A single tryptophan lies on one side of this site on YhcO, an uncharacterized protein from Escherichia coli O157:H7. Beside it runs a helical surface that starts with a pair of arginines, passes through a hydrophobic stretch and ends in a cluster of acidic side chains. The binder is an antibody Fv.

Target sequence: MNIYTFDFDEIESQEDFYRDFSQTFGLAKDKVRDLDSLWDVLMNDVLPLPLEIEFVHLGEKTRRRFGALILLFDEAEEELEGHLRFNVRH

Starting design: VH: EVQLVQSGAEVKKPGSSVKVSCKASGGIFSSLLISWVRQAPGQGLEWMGGIIIIAGTINYAQKFQGRVTITADESTSTAYMELSSLRSEDTAVYYCARALIFGLGIYIWGQGTLVTVSS VL: NFMLTQPHSVSESPGKTVTISCTRSSGSIRSSFVYWYQQRPGSAPTTVIYRNNPRPSGVPDRFSGSIDSSSNSASLTISGLKTEDEADYYCQSAEPKKFIMVFGGGTKLTVL

Antibody residues carry HC or LC for the heavy or light chain and are numbered sequentially along each, while residues without a prefix belong to YhcO. All structures and effects on binding here come from a model's prediction and assessment of the interface, not from measurement.

In the starting design, CDR-H3 covers the middle of the site, with HC Ile101 against Ala68, Leu71, Leu72 and Glu75, and HC Phe102 against Trp39. CDR-H2 rests toward the arginine end. The acids Asp74, Glu75, Glu78 and Glu79 find partners among HC Ser31, HC Arg98, LC Tyr50 and LC Arg51. Each variant makes one substitution in the working design, meaning the best so far, and is compared with it.

LC Tyr50His, in the framework beside CDR-L2, is predicted to be neutral. The tyrosine hydrogen-bonds to Glu79, whereas the shorter histidine finds no lasting partner. Elsewhere, HC Arg98 loses its salt bridge to Glu78 and LC Lys97 gains one to Asp34, changes that may offset each other. The tyrosine stays.

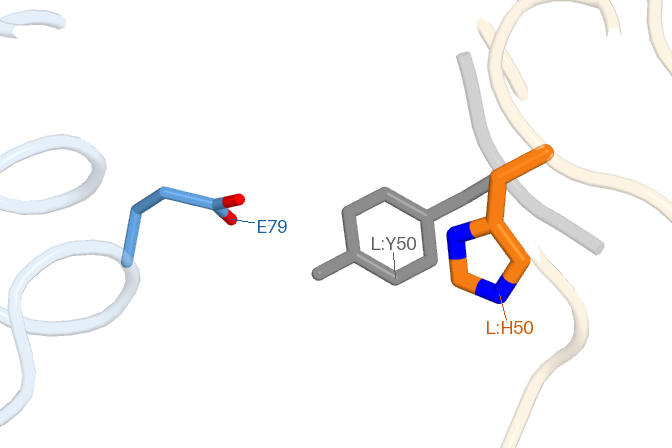
LC Tyr50His near Glu79, with the old side chain in gray, the new one in orange and target residues in blue. Dashes in these pictures mark polar contacts in a single prediction; the text goes by what most predictions agree on, which may be fewer bonds.

HC Leu33Met, in CDR-H1, is expected to help slightly and joins the working design. Both side chains only graze Leu71, and HC Ile101 loses its contact with Leu72, so the contacts offer no clear reason for the gain.

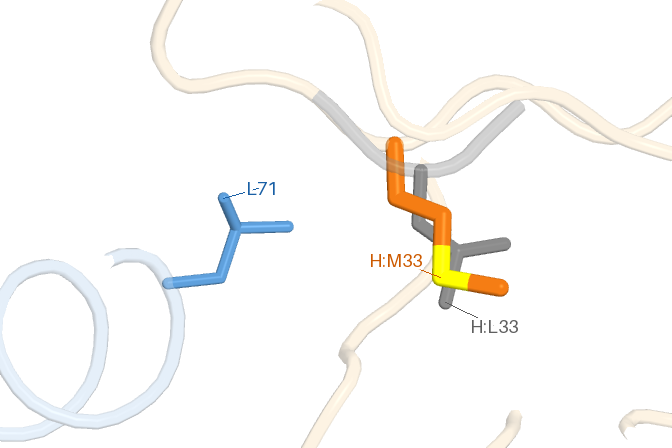
HC Leu33Met beside Leu71.

With LC Tyr50His on this new background, predicted binding is far weaker. The hydroxyl that reached Glu79 is gone, and the antibody can no longer be placed reliably on the target. Why the same substitution was tolerated before is unclear, but it warns against assuming that a neutral result transfers between designs.

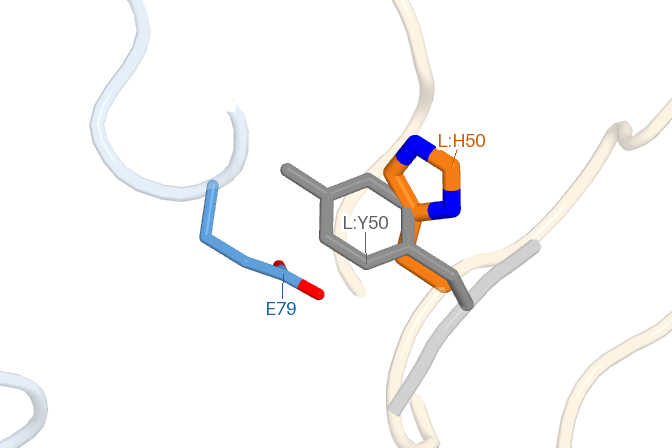
LC Tyr50His and Glu79, with the previous binder superimposed on the new pose.

HC Ala55Leu, in CDR-H2, is predicted to bind much worse. Alanine rests against Arg64, while the larger leucine lies against Gly67. HC Glu74 gains a salt bridge to Arg64, but HC Ser31 loses its hydrogen bond to Asp74 and HC Ile101 loses packing against Ala68 and Glu75. The leucine may be accommodated at the expense of the center of the interface.

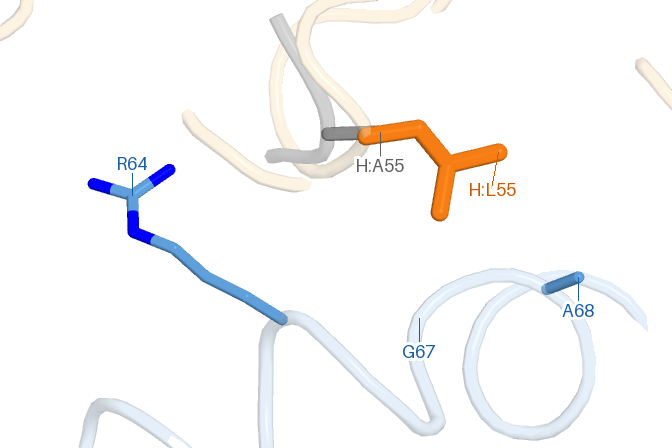
HC Ala55Leu with Arg64, Gly67 and Ala68, the previous binder overlaid on the new pose.

For HC Leu100Arg, in CDR-H3, the predicted effect is negative. Arginine keeps the leucine's contact with Glu75 and adds salt bridges to Glu78 and Glu79. However, LC Tyr50 loses Glu79, and LC Arg51 loses both Trp39 and its salt bridge to Glu75. The new charge seems to intrude on acids that the light chain already serves.

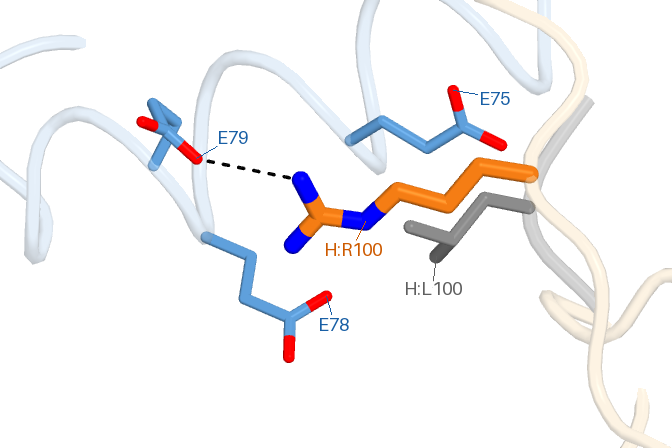
HC Leu100Arg among Glu75, Glu78 and Glu79.

HC Arg98Gly, at the base of CDR-H3, is predicted to be strongly deleterious. It removes the side chain that pairs with Glu78, and no dependable binding pose emerges. Besides deleting a charge, glycine may loosen the loop that covers the middle of the site.

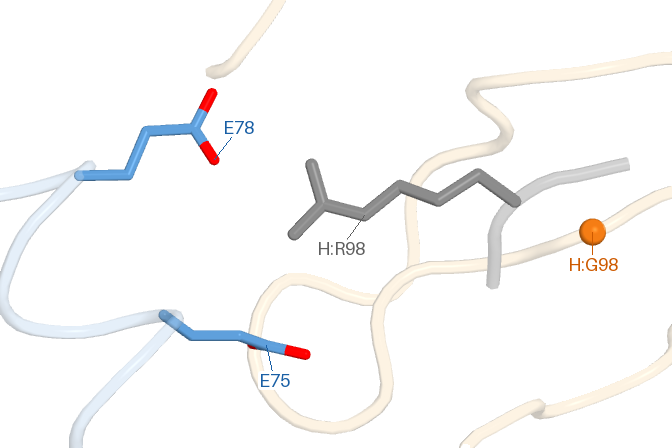
HC Arg98Gly with Glu75 and Glu78.

HC Met33Ile is expected to hurt. Isoleucine presses against Leu71 where methionine only brushes it, but the polar links from HC Ser31 to Asp74, HC Arg98 to Glu78 and LC Tyr50 to Glu79 all disappear. Closer hydrophobic packing apparently does not pay for those losses.

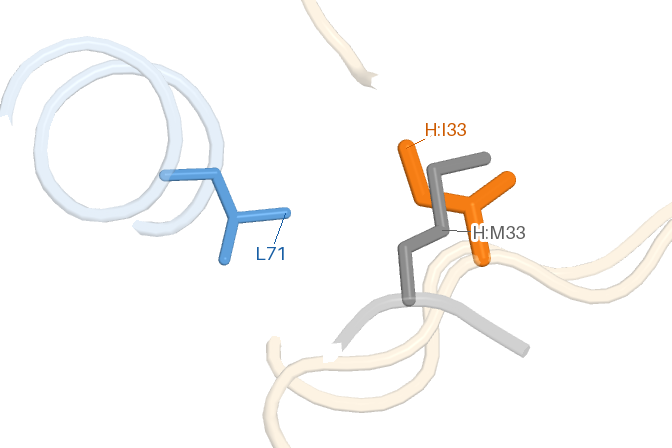
HC Met33Ile next to Leu71.

Predicted binding is weaker with HC Leu100His. Like leucine, histidine lies against Glu75, but LC Tyr50 lets go of Glu79, LC Arg51 leaves Trp39, and HC Ser31 loses its hydrogen bond. Arginine here disturbed the same light-chain contacts, which suggests that a nonpolar leucine better preserves the arrangement around it.

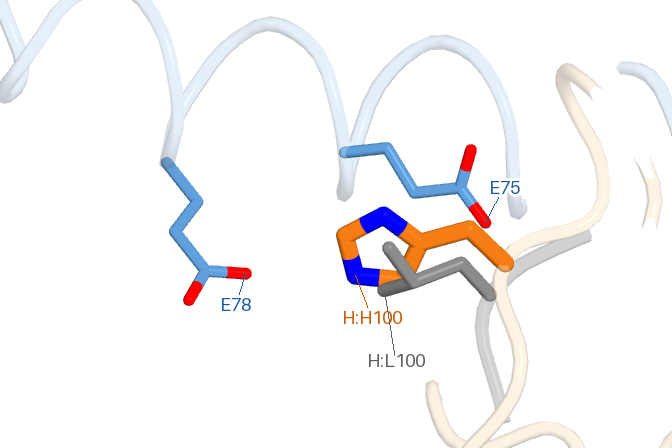
HC Leu100His beside Glu75 and Glu78.

HC Ser31Arg, in CDR-H1, is predicted to bind far better. Serine offers Asp74 a hydrogen bond, whereas arginine forms a salt bridge with it and also reaches Ile70. A long side chain with a charged tip plausibly suits this spot, where an acid borders hydrophobic surface, and no contact is lost elsewhere. The working design now carries HC Ser31Arg + HC Leu33Met.

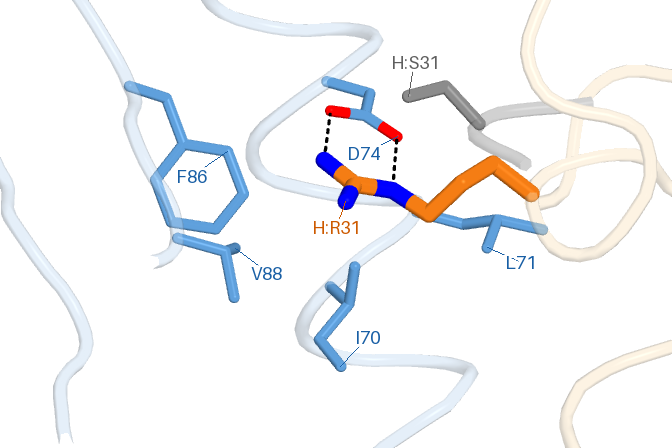
HC Ser31Arg with Ile70, Leu71, Asp74, Phe86 and Val88.

The predicted effect of HC Arg98Ala is negative. Alanine cannot replace the salt bridge to Glu78 and makes no stable target contact, and the bond from LC Tyr50 to Glu79 goes too. Together with the glycine result, this points to a role for the arginine side chain itself.

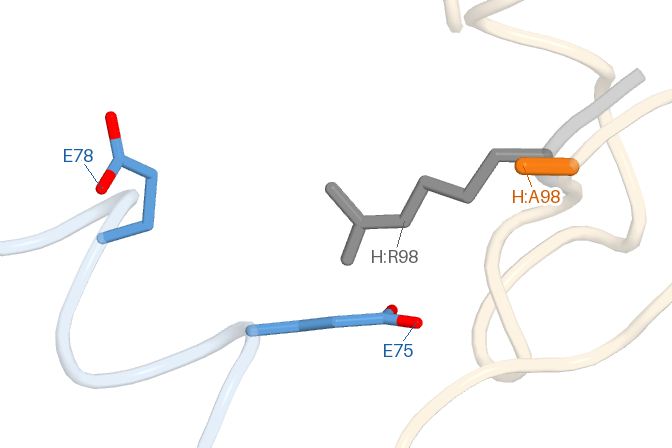
HC Arg98Ala near Glu75 and Glu78.

HC Ala55Glu leaves predicted binding about the same and is not kept. Alanine by now only skims Arg64, while glutamate lies against Arg64 and Gly67 and hydrogen-bonds to the backbone of Ala68. HC Ile101 loses its packing against Glu75, perhaps cancelling the gain. Since glutamate is tolerated, size alone cannot explain the leucine result.

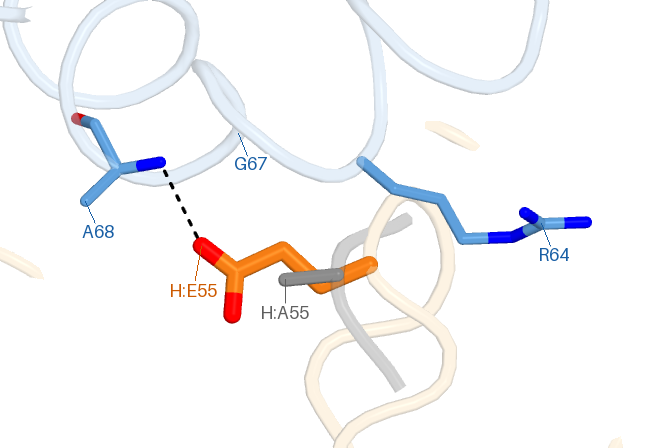
HC Ala55Glu alongside Arg64, Gly67 and Ala68.

HC Ile54Gln, in CDR-H2, is predicted to be deleterious. Glutamine retains the isoleucine's contacts with Arg63 and Gly67 and adds Ile70, while HC Ile101 slips off Ala68. A polar amide may be a poorer match for the backbone and hydrocarbon surface it covers.

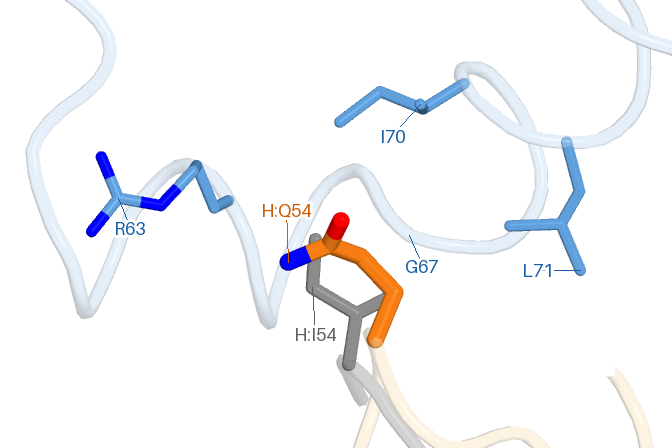
HC Ile54Gln with Arg63, Gly67, Ile70 and Leu71.

HC Ile54Trp is expected to hurt as well. Tryptophan keeps Arg63 and Gly67, reaches Ile70 and hydrogen-bonds to the backbone of Arg63. Those gains do not explain the decline, though both replacements are consistent with a preference for a compact aliphatic side chain.

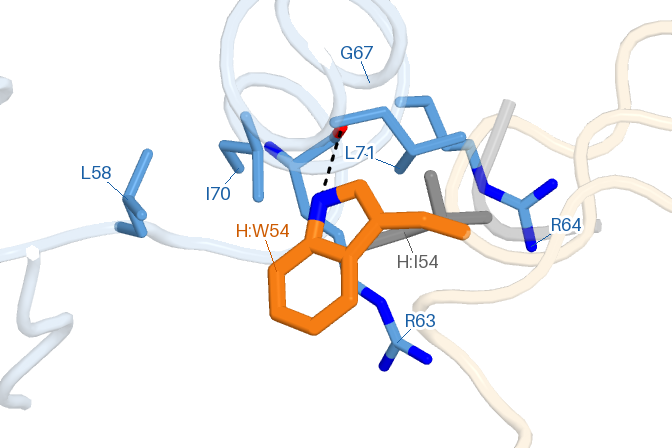
HC Ile54Trp amid Leu58, Arg63, Arg64, Gly67, Ile70 and Leu71.

With HC Ile101Lys, in CDR-H3, predicted binding is far weaker. Isoleucine nestles against Ala68, Leu71 and Glu75 while its backbone hydrogen-bonds to Glu75. With lysine the pose is too uncertain to read contacts from, probably because a charge is costly to bury in this largely hydrophobic patch.

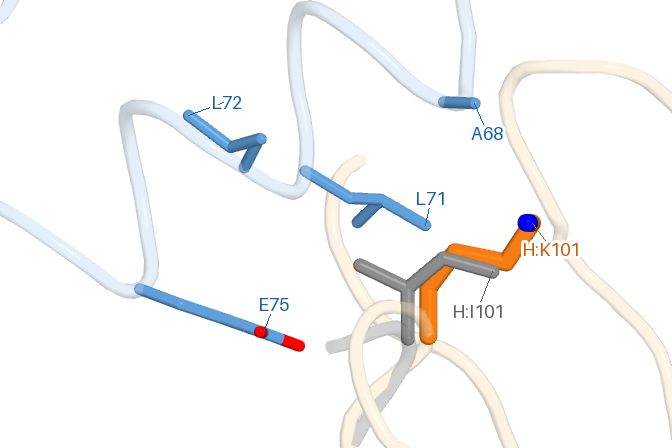
HC Ile101Lys with Ala68, Leu71, Leu72 and Glu75.

HC Arg31Tyr is predicted to bind worse. The ring touches Ile70 and Asp74 but cannot reproduce the arginine's salt bridge. Covering the same residues without a charge falls short, which implies that charge pairing supplies part of the arginine's advantage.

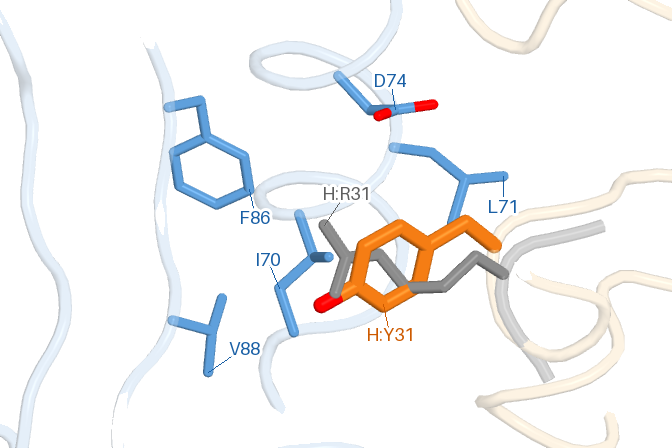
HC Arg31Tyr near Ile70, Leu71, Asp74, Phe86 and Val88.

HC Ile52Val, in CDR-H2, is expected to make little difference. Both residues have only glancing contact with Leu71, so trimming one carbon likely gives up little buried surface. The working design keeps isoleucine.

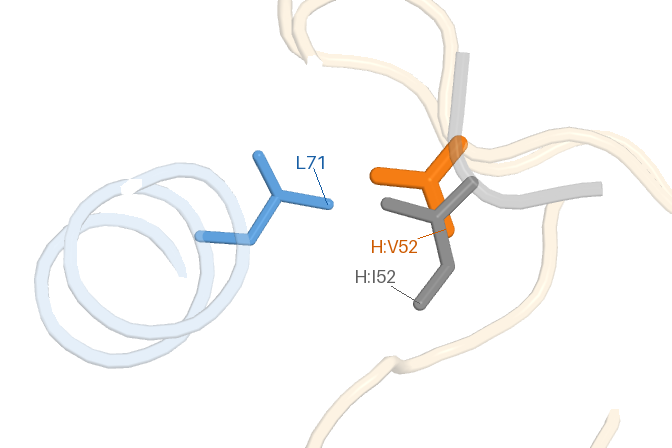
HC Ile52Val beside Leu71.

For HC Ile101Glu, the predicted effect is strongly negative. The isoleucine's fit against Ala68, Leu71 and Glu75 gives way to a complex with no trustworthy pose. Repulsion from Glu75 may contribute, but since lysine also fares badly, loss of hydrophobic packing is the simpler shared explanation.

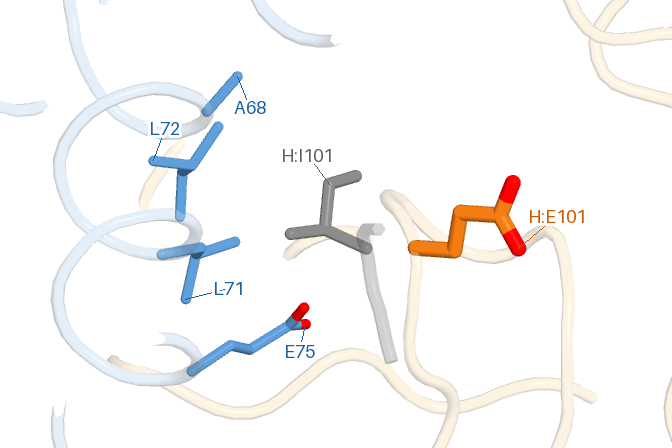
HC Ile101Glu among Ala68, Leu71, Leu72 and Glu75.

HC Met33Val is predicted to be neutral, so methionine remains. Valine likewise just brushes Leu71. HC Arg31 and HC Ile54 pick up contacts with that leucine, while HC Ile101 sheds packing against Ala68 and Glu75. Valine branches near the backbone just as isoleucine does, so branching alone cannot account for the isoleucine result here.

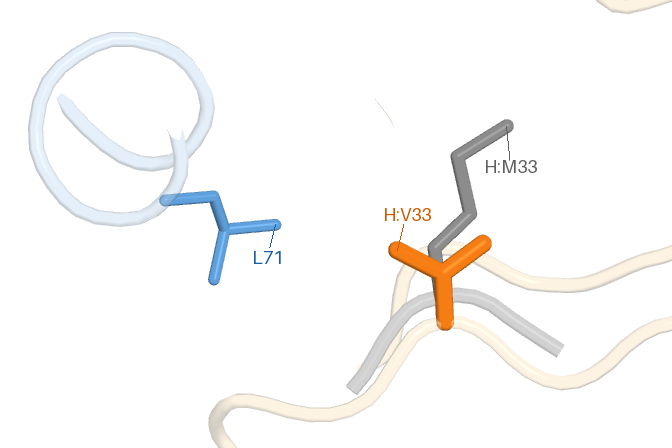
HC Met33Val next to Leu71.

HC Phe102Thr, in CDR-H3, is predicted to be beneficial and is carried forward. Phenylalanine lies against Asp36 and Trp39, with a backbone hydrogen bond to Glu75. Threonine gives up Asp36, keeps the rest and adds a side-chain hydrogen bond to Glu75. Around it, LC Phe33 meets Trp39, HC Ile101 regains Leu72 and HC Ile52 settles against Leu71, although HC Ile54 leaves Gly67. The smaller residue may let its neighbors close in while its hydroxyl helps satisfy the acid.

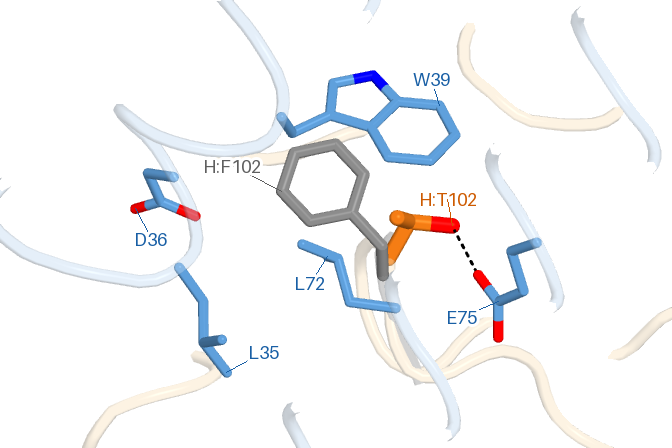
HC Phe102Thr with Leu35, Asp36, Trp39, Leu72 and Glu75.

The best design overall is HC Ser31Arg + HC Leu33Met + HC Phe102Thr. It is predicted to bind far better than the starting design, and its interface is modelled with confidence.

Final design: VH: EVQLVQSGAEVKKPGSSVKVSCKASGGIFSRLMISWVRQAPGQGLEWMGGIIIIAGTINYAQKFQGRVTITADESTSTAYMELSSLRSEDTAVYYCARALITGLGIYIWGQGTLVTVSS VL: NFMLTQPHSVSESPGKTVTISCTRSSGSIRSSFVYWYQQRPGSAPTTVIYRNNPRPSGVPDRFSGSIDSSSNSASLTISGLKTEDEADYYCQSAEPKKFIMVFGGGTKLTVL

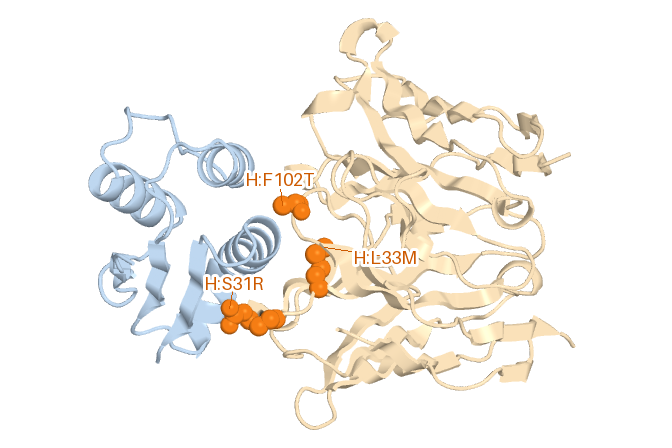
The whole final complex, with YhcO in pale blue, the antibody in pale orange and the side chains that differ from the start as orange spheres.

Against this face of YhcO, the predictions favor a hydrophobic center surrounded by well-placed partners for the acids. HC Ile101 supplies that center against Ala68, Leu71 and Leu72, and a charge of either sign there is strongly disfavored. Glu75 is held by the CDR-H3 backbone, LC Arg51 and the hydroxyl of HC Thr102, which is preferred to a phenyl ring. HC Thr102, LC Phe33 and LC Arg51 share the surface of Trp39.

Arginine is favored at HC 31, where it reaches both Asp74 and Ile70. HC Arg98 and LC Tyr50 also look worth keeping, although their bonds to Glu78 and Glu79 are not among the steady contacts of the final model. The predictions prefer aliphatic side chains at HC 54 and HC 100, with isoleucine and leucine the best of those tried. There is some latitude at the margins: methionine or valine at HC 33, isoleucine or valine at HC 52, and alanine or glutamate at HC 55.

What the predictions discourage is adding a local contact while displacing established ones, as happens with isoleucine at HC 33, leucine at HC 55 and arginine at HC 100. Even on so acidic a site, the positive charge that is expected to help is the one that leaves the rest of the interface in place.